# Side-chain edits in a nanobody designed against NlpE

The target was the copper resistance protein NlpE from Pasteurellaceae: MKKIALVGFTAAILSACSLLPQKSVTGTYAGELPCADCEKIQAKLTLNADKTYQYDTVYFKDKKEYAYRDNGTYSWEPNKTNVIRLEKASGNLAFQVSDSHVEICDPNGNTVKSKHNYKLQKVR

The starting binder was a nanobody, numbered sequentially rather than by an antibody scheme: QVQLVESGGGLVQAGGSLRLSCAASGSLFPLDILGWYRQAPGKQRELVATITYDTRHNYADSVKGRFTISRDNAKNTVYLQMNSLKPEDTAVYYCRHEVVLPILKDSYWGQGTQVTVSS

In silico complex, binder last:
């Protein structure tokens, strides 16, 4: 009788990423955010597969608009599930990632219960 | 509740430098604005510098080119690098944290740190 070969799949823990694919965060996310000293912020976050980002904002303050663009890299937050962090050019902003949106986190990488909107919806 | 702790003040000769730090702890808020204000004896508290969560900054005219505000959002800490200090920079420096709470906007203040610039 043939021995049943047990297909043992032993991947090193350091390479487990290839066995359990990381959720893709690539895309463009947009939305309207609260502003502590102005009326609102219109924001757009573009996340690329190479771990780069572009963060576009328009501040609405005193009947004027102020537009900004930042670029940098992002990485997964250590010790947090589904949280990314932008490099310092955009203030190290952290986002919790979902299939349909990203949600701005507090500095510790936790989402905030609020009546204000902190989500950027995926637009493509 | 939020607690703000300033440090880095002291006595320095004119032309010298100091670096102030302010760490926020307790409940933390996204999309906030951190700032430094100062109050000299017998004067009103005045703006020195502000920085938004995405590092947009503003300076009072009297400190432009000499002071640099920065922040580390991972540590919820704001810094003020003060160079080319003058006797007129002598004041208590206060950290301010402007926040969007669940329903309204508000701000928190530190206890202040003394900066004294001798001639």
């Amino acid at each position: 009788m043939k021995k049943i070969a047990l297909v043992g799949f032993t991947a090193a823990i350091l390479s487990a990423c290839s066995l359990l694919p990381q959720k893709s965060v690539t895309g463009t996310y947009a939305g309207e955010l609260p502003c502590a000293d102005c009326e609102k912020i219109q924001a757009k976050l573009t996340l690329n597969a190479d771990k780069t980002y572009q963060y576009d904002t328009v501040y609405f303050k005193d009947k004027k608009e102020y537009a900004y663009r930042d670029n940098g890299t992002y990485s997964w937050e250590p010790n947090k599930t589904n949280v990314i962090r932008l490099e310092k050019a955009s203030g190290n902003l952290a986002f919790q990632v979902s299939d349909s949106h990203v949600e701005i986190c507090d500095p510790n990488g936790n989402t905030v219960k609020s009546k204000h909107n902190y989500k950027l919806q995926k637009v493509r | 509740q939020v607690q703000l702790v300033e440090s880095g003040g002291g006595l320095v000769q004119a032309g010298g430098s100091l670096r102030l730090s302010c760490a926020a702890s307790g409940s933390l808020f996204p999309l906030d604005i951190l700032g430094w204000y100062r109050q000299a004896p017998g004067k009103q508290r005045e703006l020195v510098a502000t920085i938004t969560y995405d590092t947009r900054h503003n300076y009072a005219d009297s400190v432009k080119g000499r002071f640099t505000i920065s922040r580390d959002n991972a540590k919820n800490t704001v810094y003020l690098q003060m160079n080319s200090l003058k006797p007129e920079d002598t004041a208590v420096y206060y950290c301010r944290h402007e926040v969007v709470l669940p329903i309204l906007k508000d701000s928190y203040w530190g206890q202040g740190t003394q900066v004294t610039v001798s001639s």

The target site combined a strand surface, including Leu33, Tyr55, Tyr59, Asp70 and Ile104, with loops at Pro34–Cys38, Ala89–Leu93 and Cys105–Tyr118. All structures were computed, and every binding outcome was inferred from them without measurement. Each variant was made from, and compared with, the best design so far, called the parent sequence.

## L28W

Tryptophan replaced binder Leu28, which lay in CDR1 against target Pro107. Predicted affinity stood far below that of the parent sequence. No reliable binding arrangement emerged, possibly because the indole ring was too bulky beside this loop.

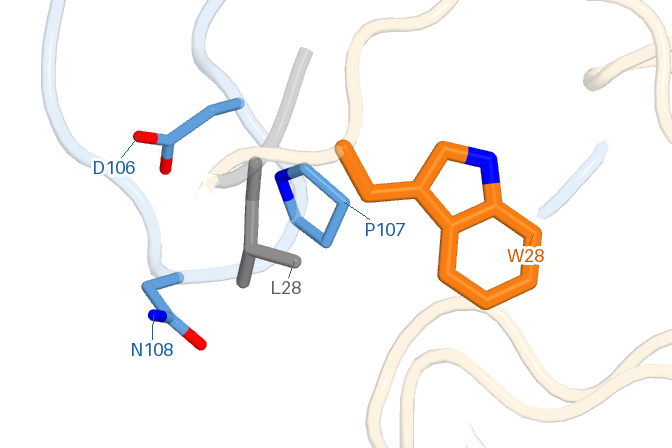
L28W laid onto the parent's pose, with the old side chain gray, the new one orange and target Asp106, Pro107 and Asn108 blue. Each close-up shows one of several predicted models, with close polar atoms joined by dashes; a bond that most other predictions lack is treated as absent in the text.

## Y53H

Histidine replaced CDR2 Tyr53, which hydrogen-bonded to target Tyr55 and touched target Leu93. The computed verdict on binding was steady, and the parent sequence was retained. His53 kept the Leu93 contact without the hydrogen bond, suggesting that the bond contributed little.

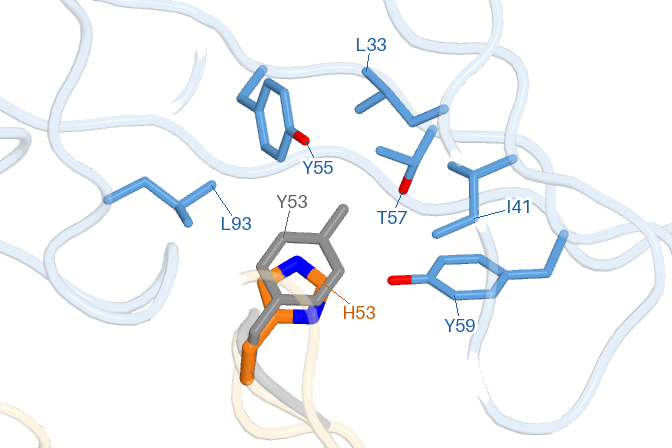
Y53H near target Tyr55 and Leu93.

## D54R

CDR2 Asp54, which hydrogen-bonded to target Tyr59 and rested against target Ser90, became arginine. With D54R, predicted binding weakened sharply. The binder could not be placed reliably; arginine's length or positive charge may have suited the space poorly.

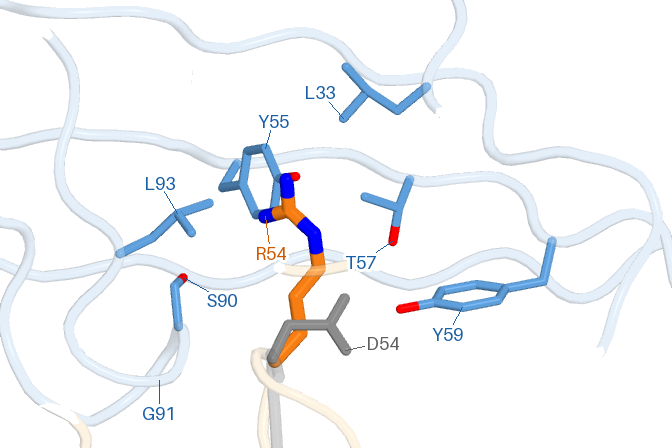
D54R laid onto the parent's pose near target Tyr59 and Ser90.

## D54Q

The same binder aspartate, beside target Tyr59 and Ser90, became glutamine. This variant was predicted to bind more strongly than the parent sequence and replaced it. Gln54 kept both contacts and reached target Leu93, while binder Asn73 lost its packing against target Gly91. A neutral amide plausibly preserved hydrogen bonding without placing negative charge near target Asp70 or needing as much room as arginine.

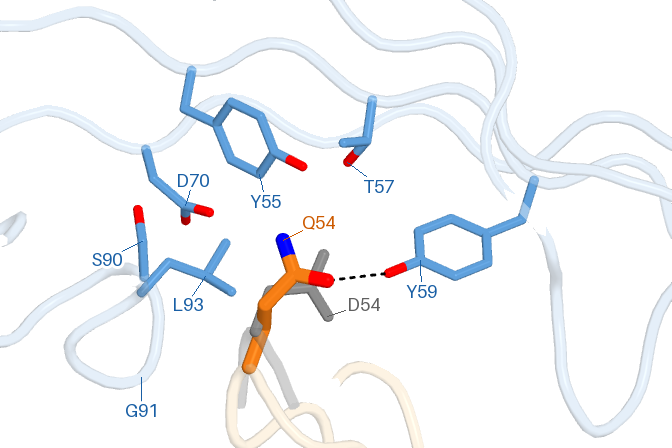
D54Q among target Tyr59, Asp70, Ser90 and Leu93.

## L31I

Isoleucine replaced CDR1 Leu31, which nestled among target Leu33, Pro34, Ile104 and Tyr118. In short, predicted binding was much worse. The modelled complex became uncertain. Since both residues are hydrophobic and equal in size, this patch probably distinguished their shapes: isoleucine branches closer to the backbone.

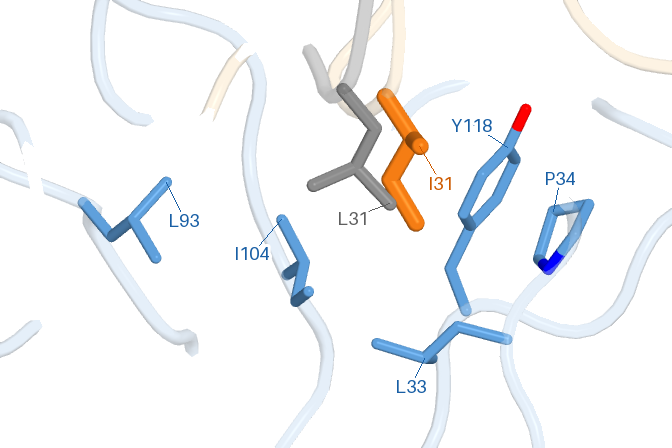
L31I among target Leu33, Pro34, Ile104 and Tyr118.

## I103E

CDR3 Ile103, which only grazed target His116, became glutamate. The variant was predicted to be a poorer binder than the parent sequence. Glu103 hydrogen-bonded to target Ser114 and binder Val100 reached target Cys35, but His116 lost both its contact with Val100 and its hydrogen bond to the binder's Leu101 backbone. Those losses may have outweighed the gains.

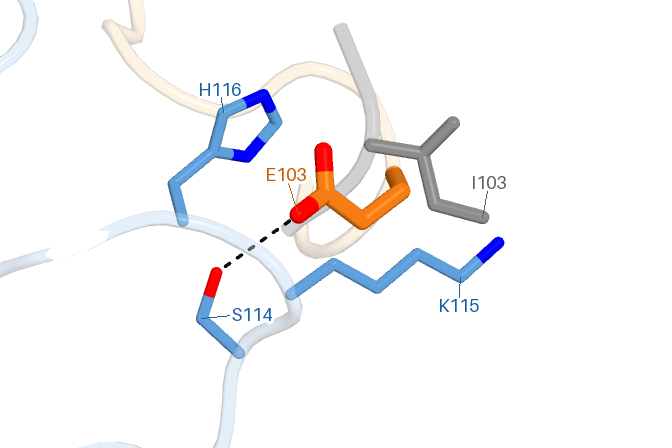
I103E beside target Ser114, Lys115 and His116.

## L31R

Arginine replaced binder Leu31 in the patch formed by target Leu33, Pro34, Ile104 and Tyr118. Computed affinity fell far below that of the parent sequence. No dependable complex was obtained, consistent with the cost of burying a long, charged side chain among nonpolar groups.

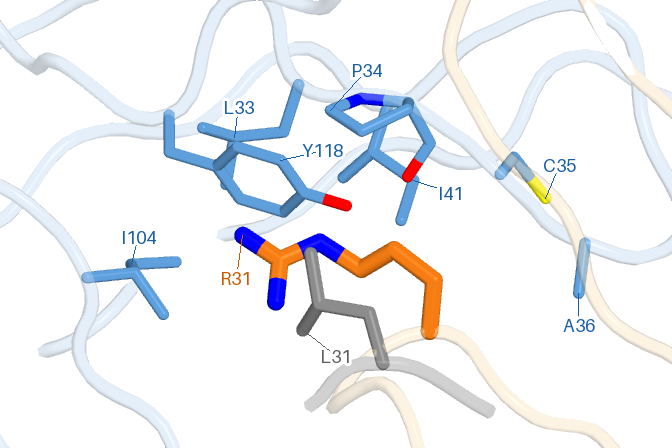
L31R laid onto the parent's pose near target Leu33, Pro34, Ile104 and Tyr118.

## I103H

Binder Ile103, in marginal contact with target His116, became histidine. The verdict was that predicted binding had worsened greatly. The binder's placement was too uncertain for contacts to explain this, although both polar replacements for Ile103 had now fared poorly.

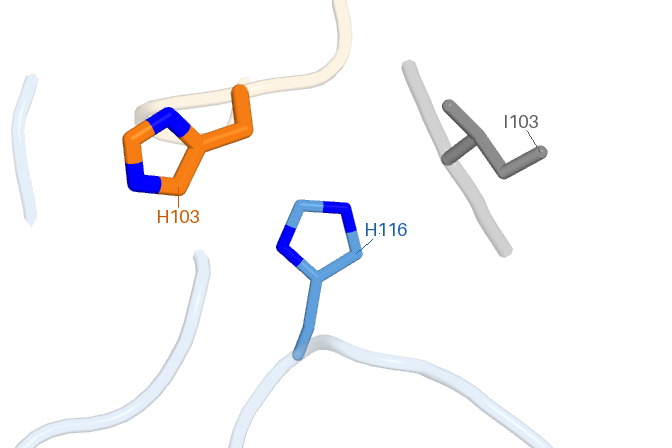
I103H laid onto the parent's pose beside target His116.

## L28T

Threonine replaced binder Leu28 against target Pro107. With L28T, predicted binding improved, and the edit was carried forward. Thr28 still touched Pro107, while binder Phe29 lost contact with target Val112. A smaller, more polar residue may have suited this position, but the contacts offered no clear explanation.

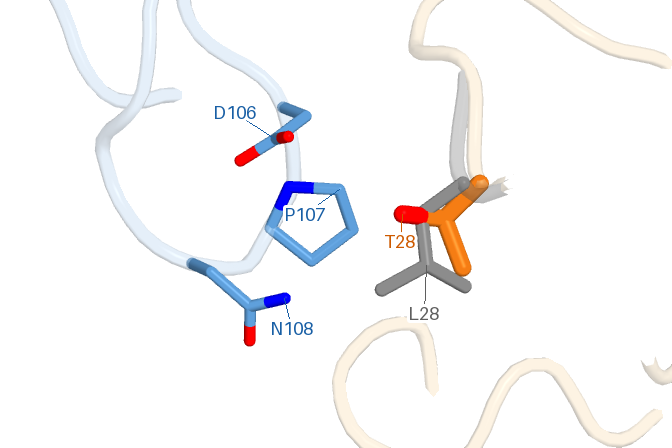
L28T beside target Asp106, Pro107 and Asn108.

## L104G

CDR3 Leu104, which just brushed target His116, became glycine. The variant was expected to bind more strongly and became the parent sequence. The Gly104 backbone hydrogen-bonded to His116, perhaps because glycine allows conformations that leucine disfavors. Elsewhere, binder Tyr53 and Gln54 settled against target Tyr55, the former with a hydrogen bond, and left target Pro107 and Ser90, respectively.

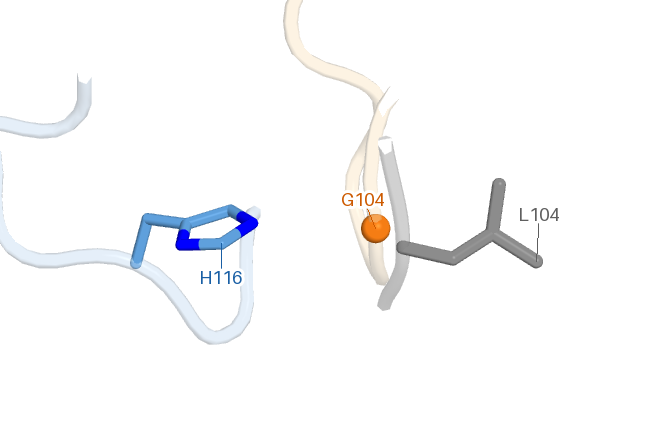
L104G beside target His116.

## T28I

Binder Thr28, resting on target Pro107, became isoleucine. Put briefly, the binding prediction was far worse. Ile28 scarcely reached Pro107, and binder Tyr53 and Gln54 left target Tyr55 for target Pro107 and Ser90 again. Exchanging a hydroxyl for a larger nonpolar group may have shifted how the binder sat in this background.

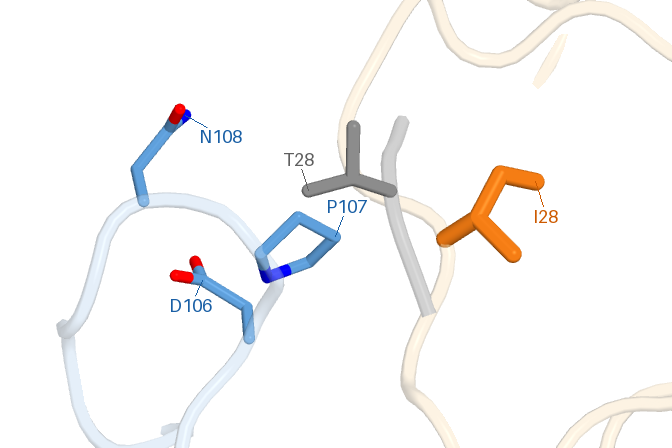
T28I beside target Asp106, Pro107 and Asn108.

## T28I, I33T, T52N and R56K

Four binder positions changed together. Thr28 had touched target Pro107, Ile33 had lain against target Ala36 and Asp37, and Thr52 had lacked a consistent partner. Arg56 had contacted target Tyr68 and formed a salt bridge with target Asp70. The combination was predicted to be a better binder than the parent sequence, and all four edits were kept.

In CDR1, Ile28 touched Pro107 and Thr33 hydrogen-bonded to Asp37. In CDR2, Asn52 met target Tyr59, while Lys56 preserved arginine's interactions. Binder Glu98 and Val100 gained contacts with target Ala36 and Cys35, respectively, and binder Tyr53 exchanged target Tyr55 for Pro107. A hydroxyl plausibly suited Asp37 better than a hydrocarbon did, but no single edit could be credited, and T28I alone had been harmful.

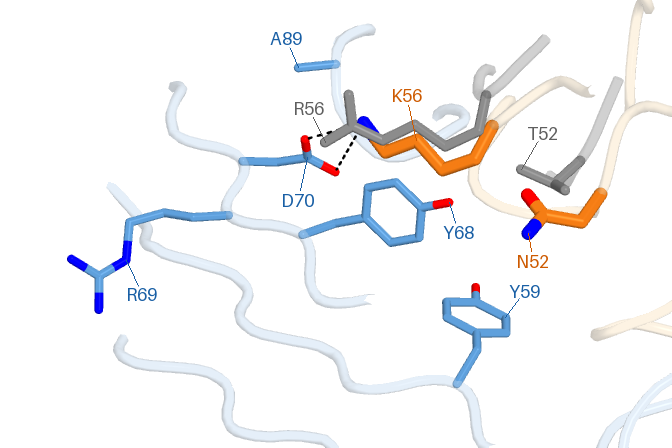
R56K and T52N near target Tyr59, Tyr68 and Asp70.

## L101A

Alanine replaced CDR3 Leu101, whose backbone hydrogen-bonded to target His116. Predicted affinity stood level with that of the parent sequence, which was retained. Ala101 made the same bond, suggesting that the main chain mattered more here than the side chain.

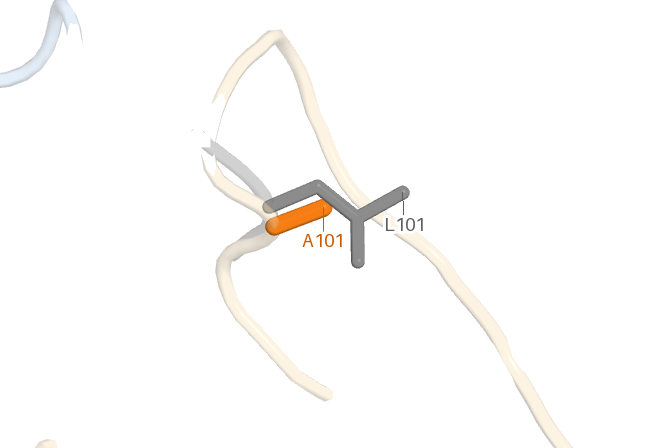
L101A, with no target residue close enough to be drawn.

## T33P

Proline replaced binder Thr33, which touched and hydrogen-bonded to target Asp37. The computed verdict was a large loss of binding. Pro33 lay against target Ala36 and Asp37 without that bond. Binder Ile28 and Tyr53 left target Pro107, and binder Glu98 left Ala36, although binder Phe29 reached target Val112 and Tyr118. The missing hydroxyl and proline's constrained backbone may both have contributed.

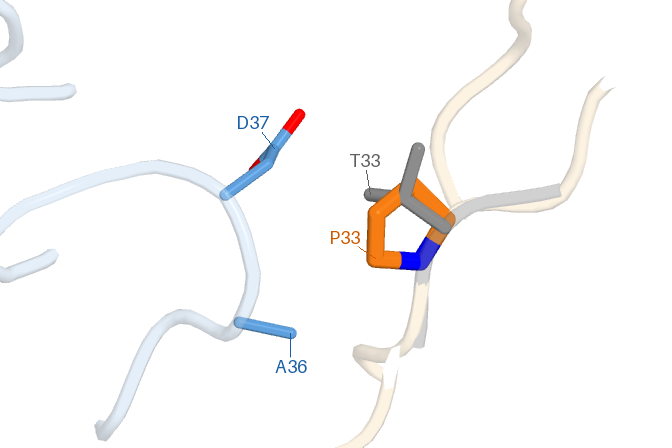
T33P beside target Ala36 and Asp37.

## I28L, L31E, L101V and P102A

This variant altered binder Ile28, on target Pro107; binder Leu31, in the hydrophobic patch; and binder Leu101 and Pro102, whose backbones bonded to the target's Ser114–His116 stretch. With these edits, predicted binding weakened, and none was kept.

Binder Leu28 touched target Asp106 and Pro107, and binder Val101 preserved the His116 bond. Binder Glu31 gained a backbone bond to target Ala36 but retained only Tyr118 of the target patch, while binder Ala102 lost proline's hydrogen bonds. Binder Pro30 also left target Ile104. Reduced hydrophobic packing and a looser CDR3 were plausible causes, but could not be separated.

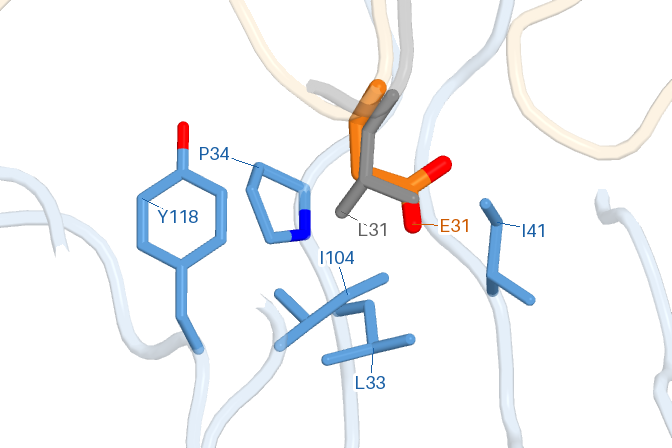
L31E among target Leu33, Pro34, Ile104 and Tyr118.

## The final design and the target's preferences

The best design carried L28I, I33T, T52N, D54Q, R56K and L104G: QVQLVESGGGLVQAGGSLRLSCAASGSIFPLDTLGWYRQAPGKQRELVATINYQTKHNYADSVKGRFTISRDNAKNTVYLQMNSLKPEDTAVYYCRHEVVLPIGKDSYWGQGTQVTVSS

It was predicted to bind far better than the starting nanobody, with a confidently modelled interface.

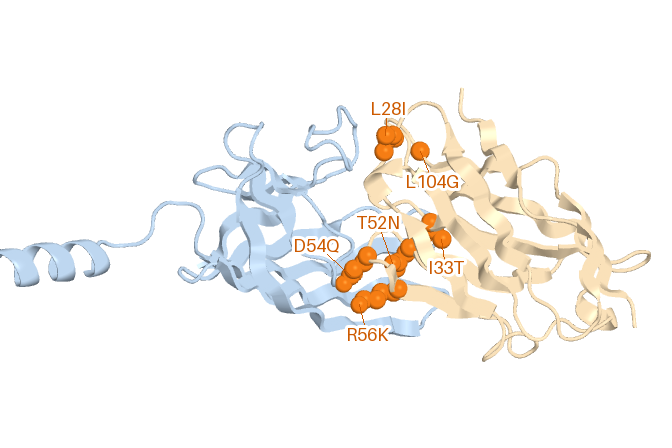
The final complex, with the target pale blue, the binder pale orange and side chains differing from the start as orange spheres.

In CDR1, the predictions favored leucine at position 31, which joined binder Pro30 against target Ile104 and Tyr118. Threonine at binder position 33 supplied a hydrogen bond to target Asp37. Position 28 depended on context: threonine was favored as a single edit, and isoleucine was kept only in combination.

In CDR2, they favored neutral Gln54, which finally hydrogen-bonded to target Thr57, Tyr59 and Asp70, alongside a positive residue at binder position 56 paired with Asp70. CDR3 engaged the target's Ser114–His116 stretch largely through the backbones of binder positions 101, 102 and 104, with glycine preferred at 104 and isoleucine at 103.

The predictions tolerated histidine at binder position 53 and alanine at 101. They argued against tryptophan at 28, isoleucine or arginine (and possibly glutamate) at 31, proline at 33, arginine at 54, and glutamate or histidine at 103.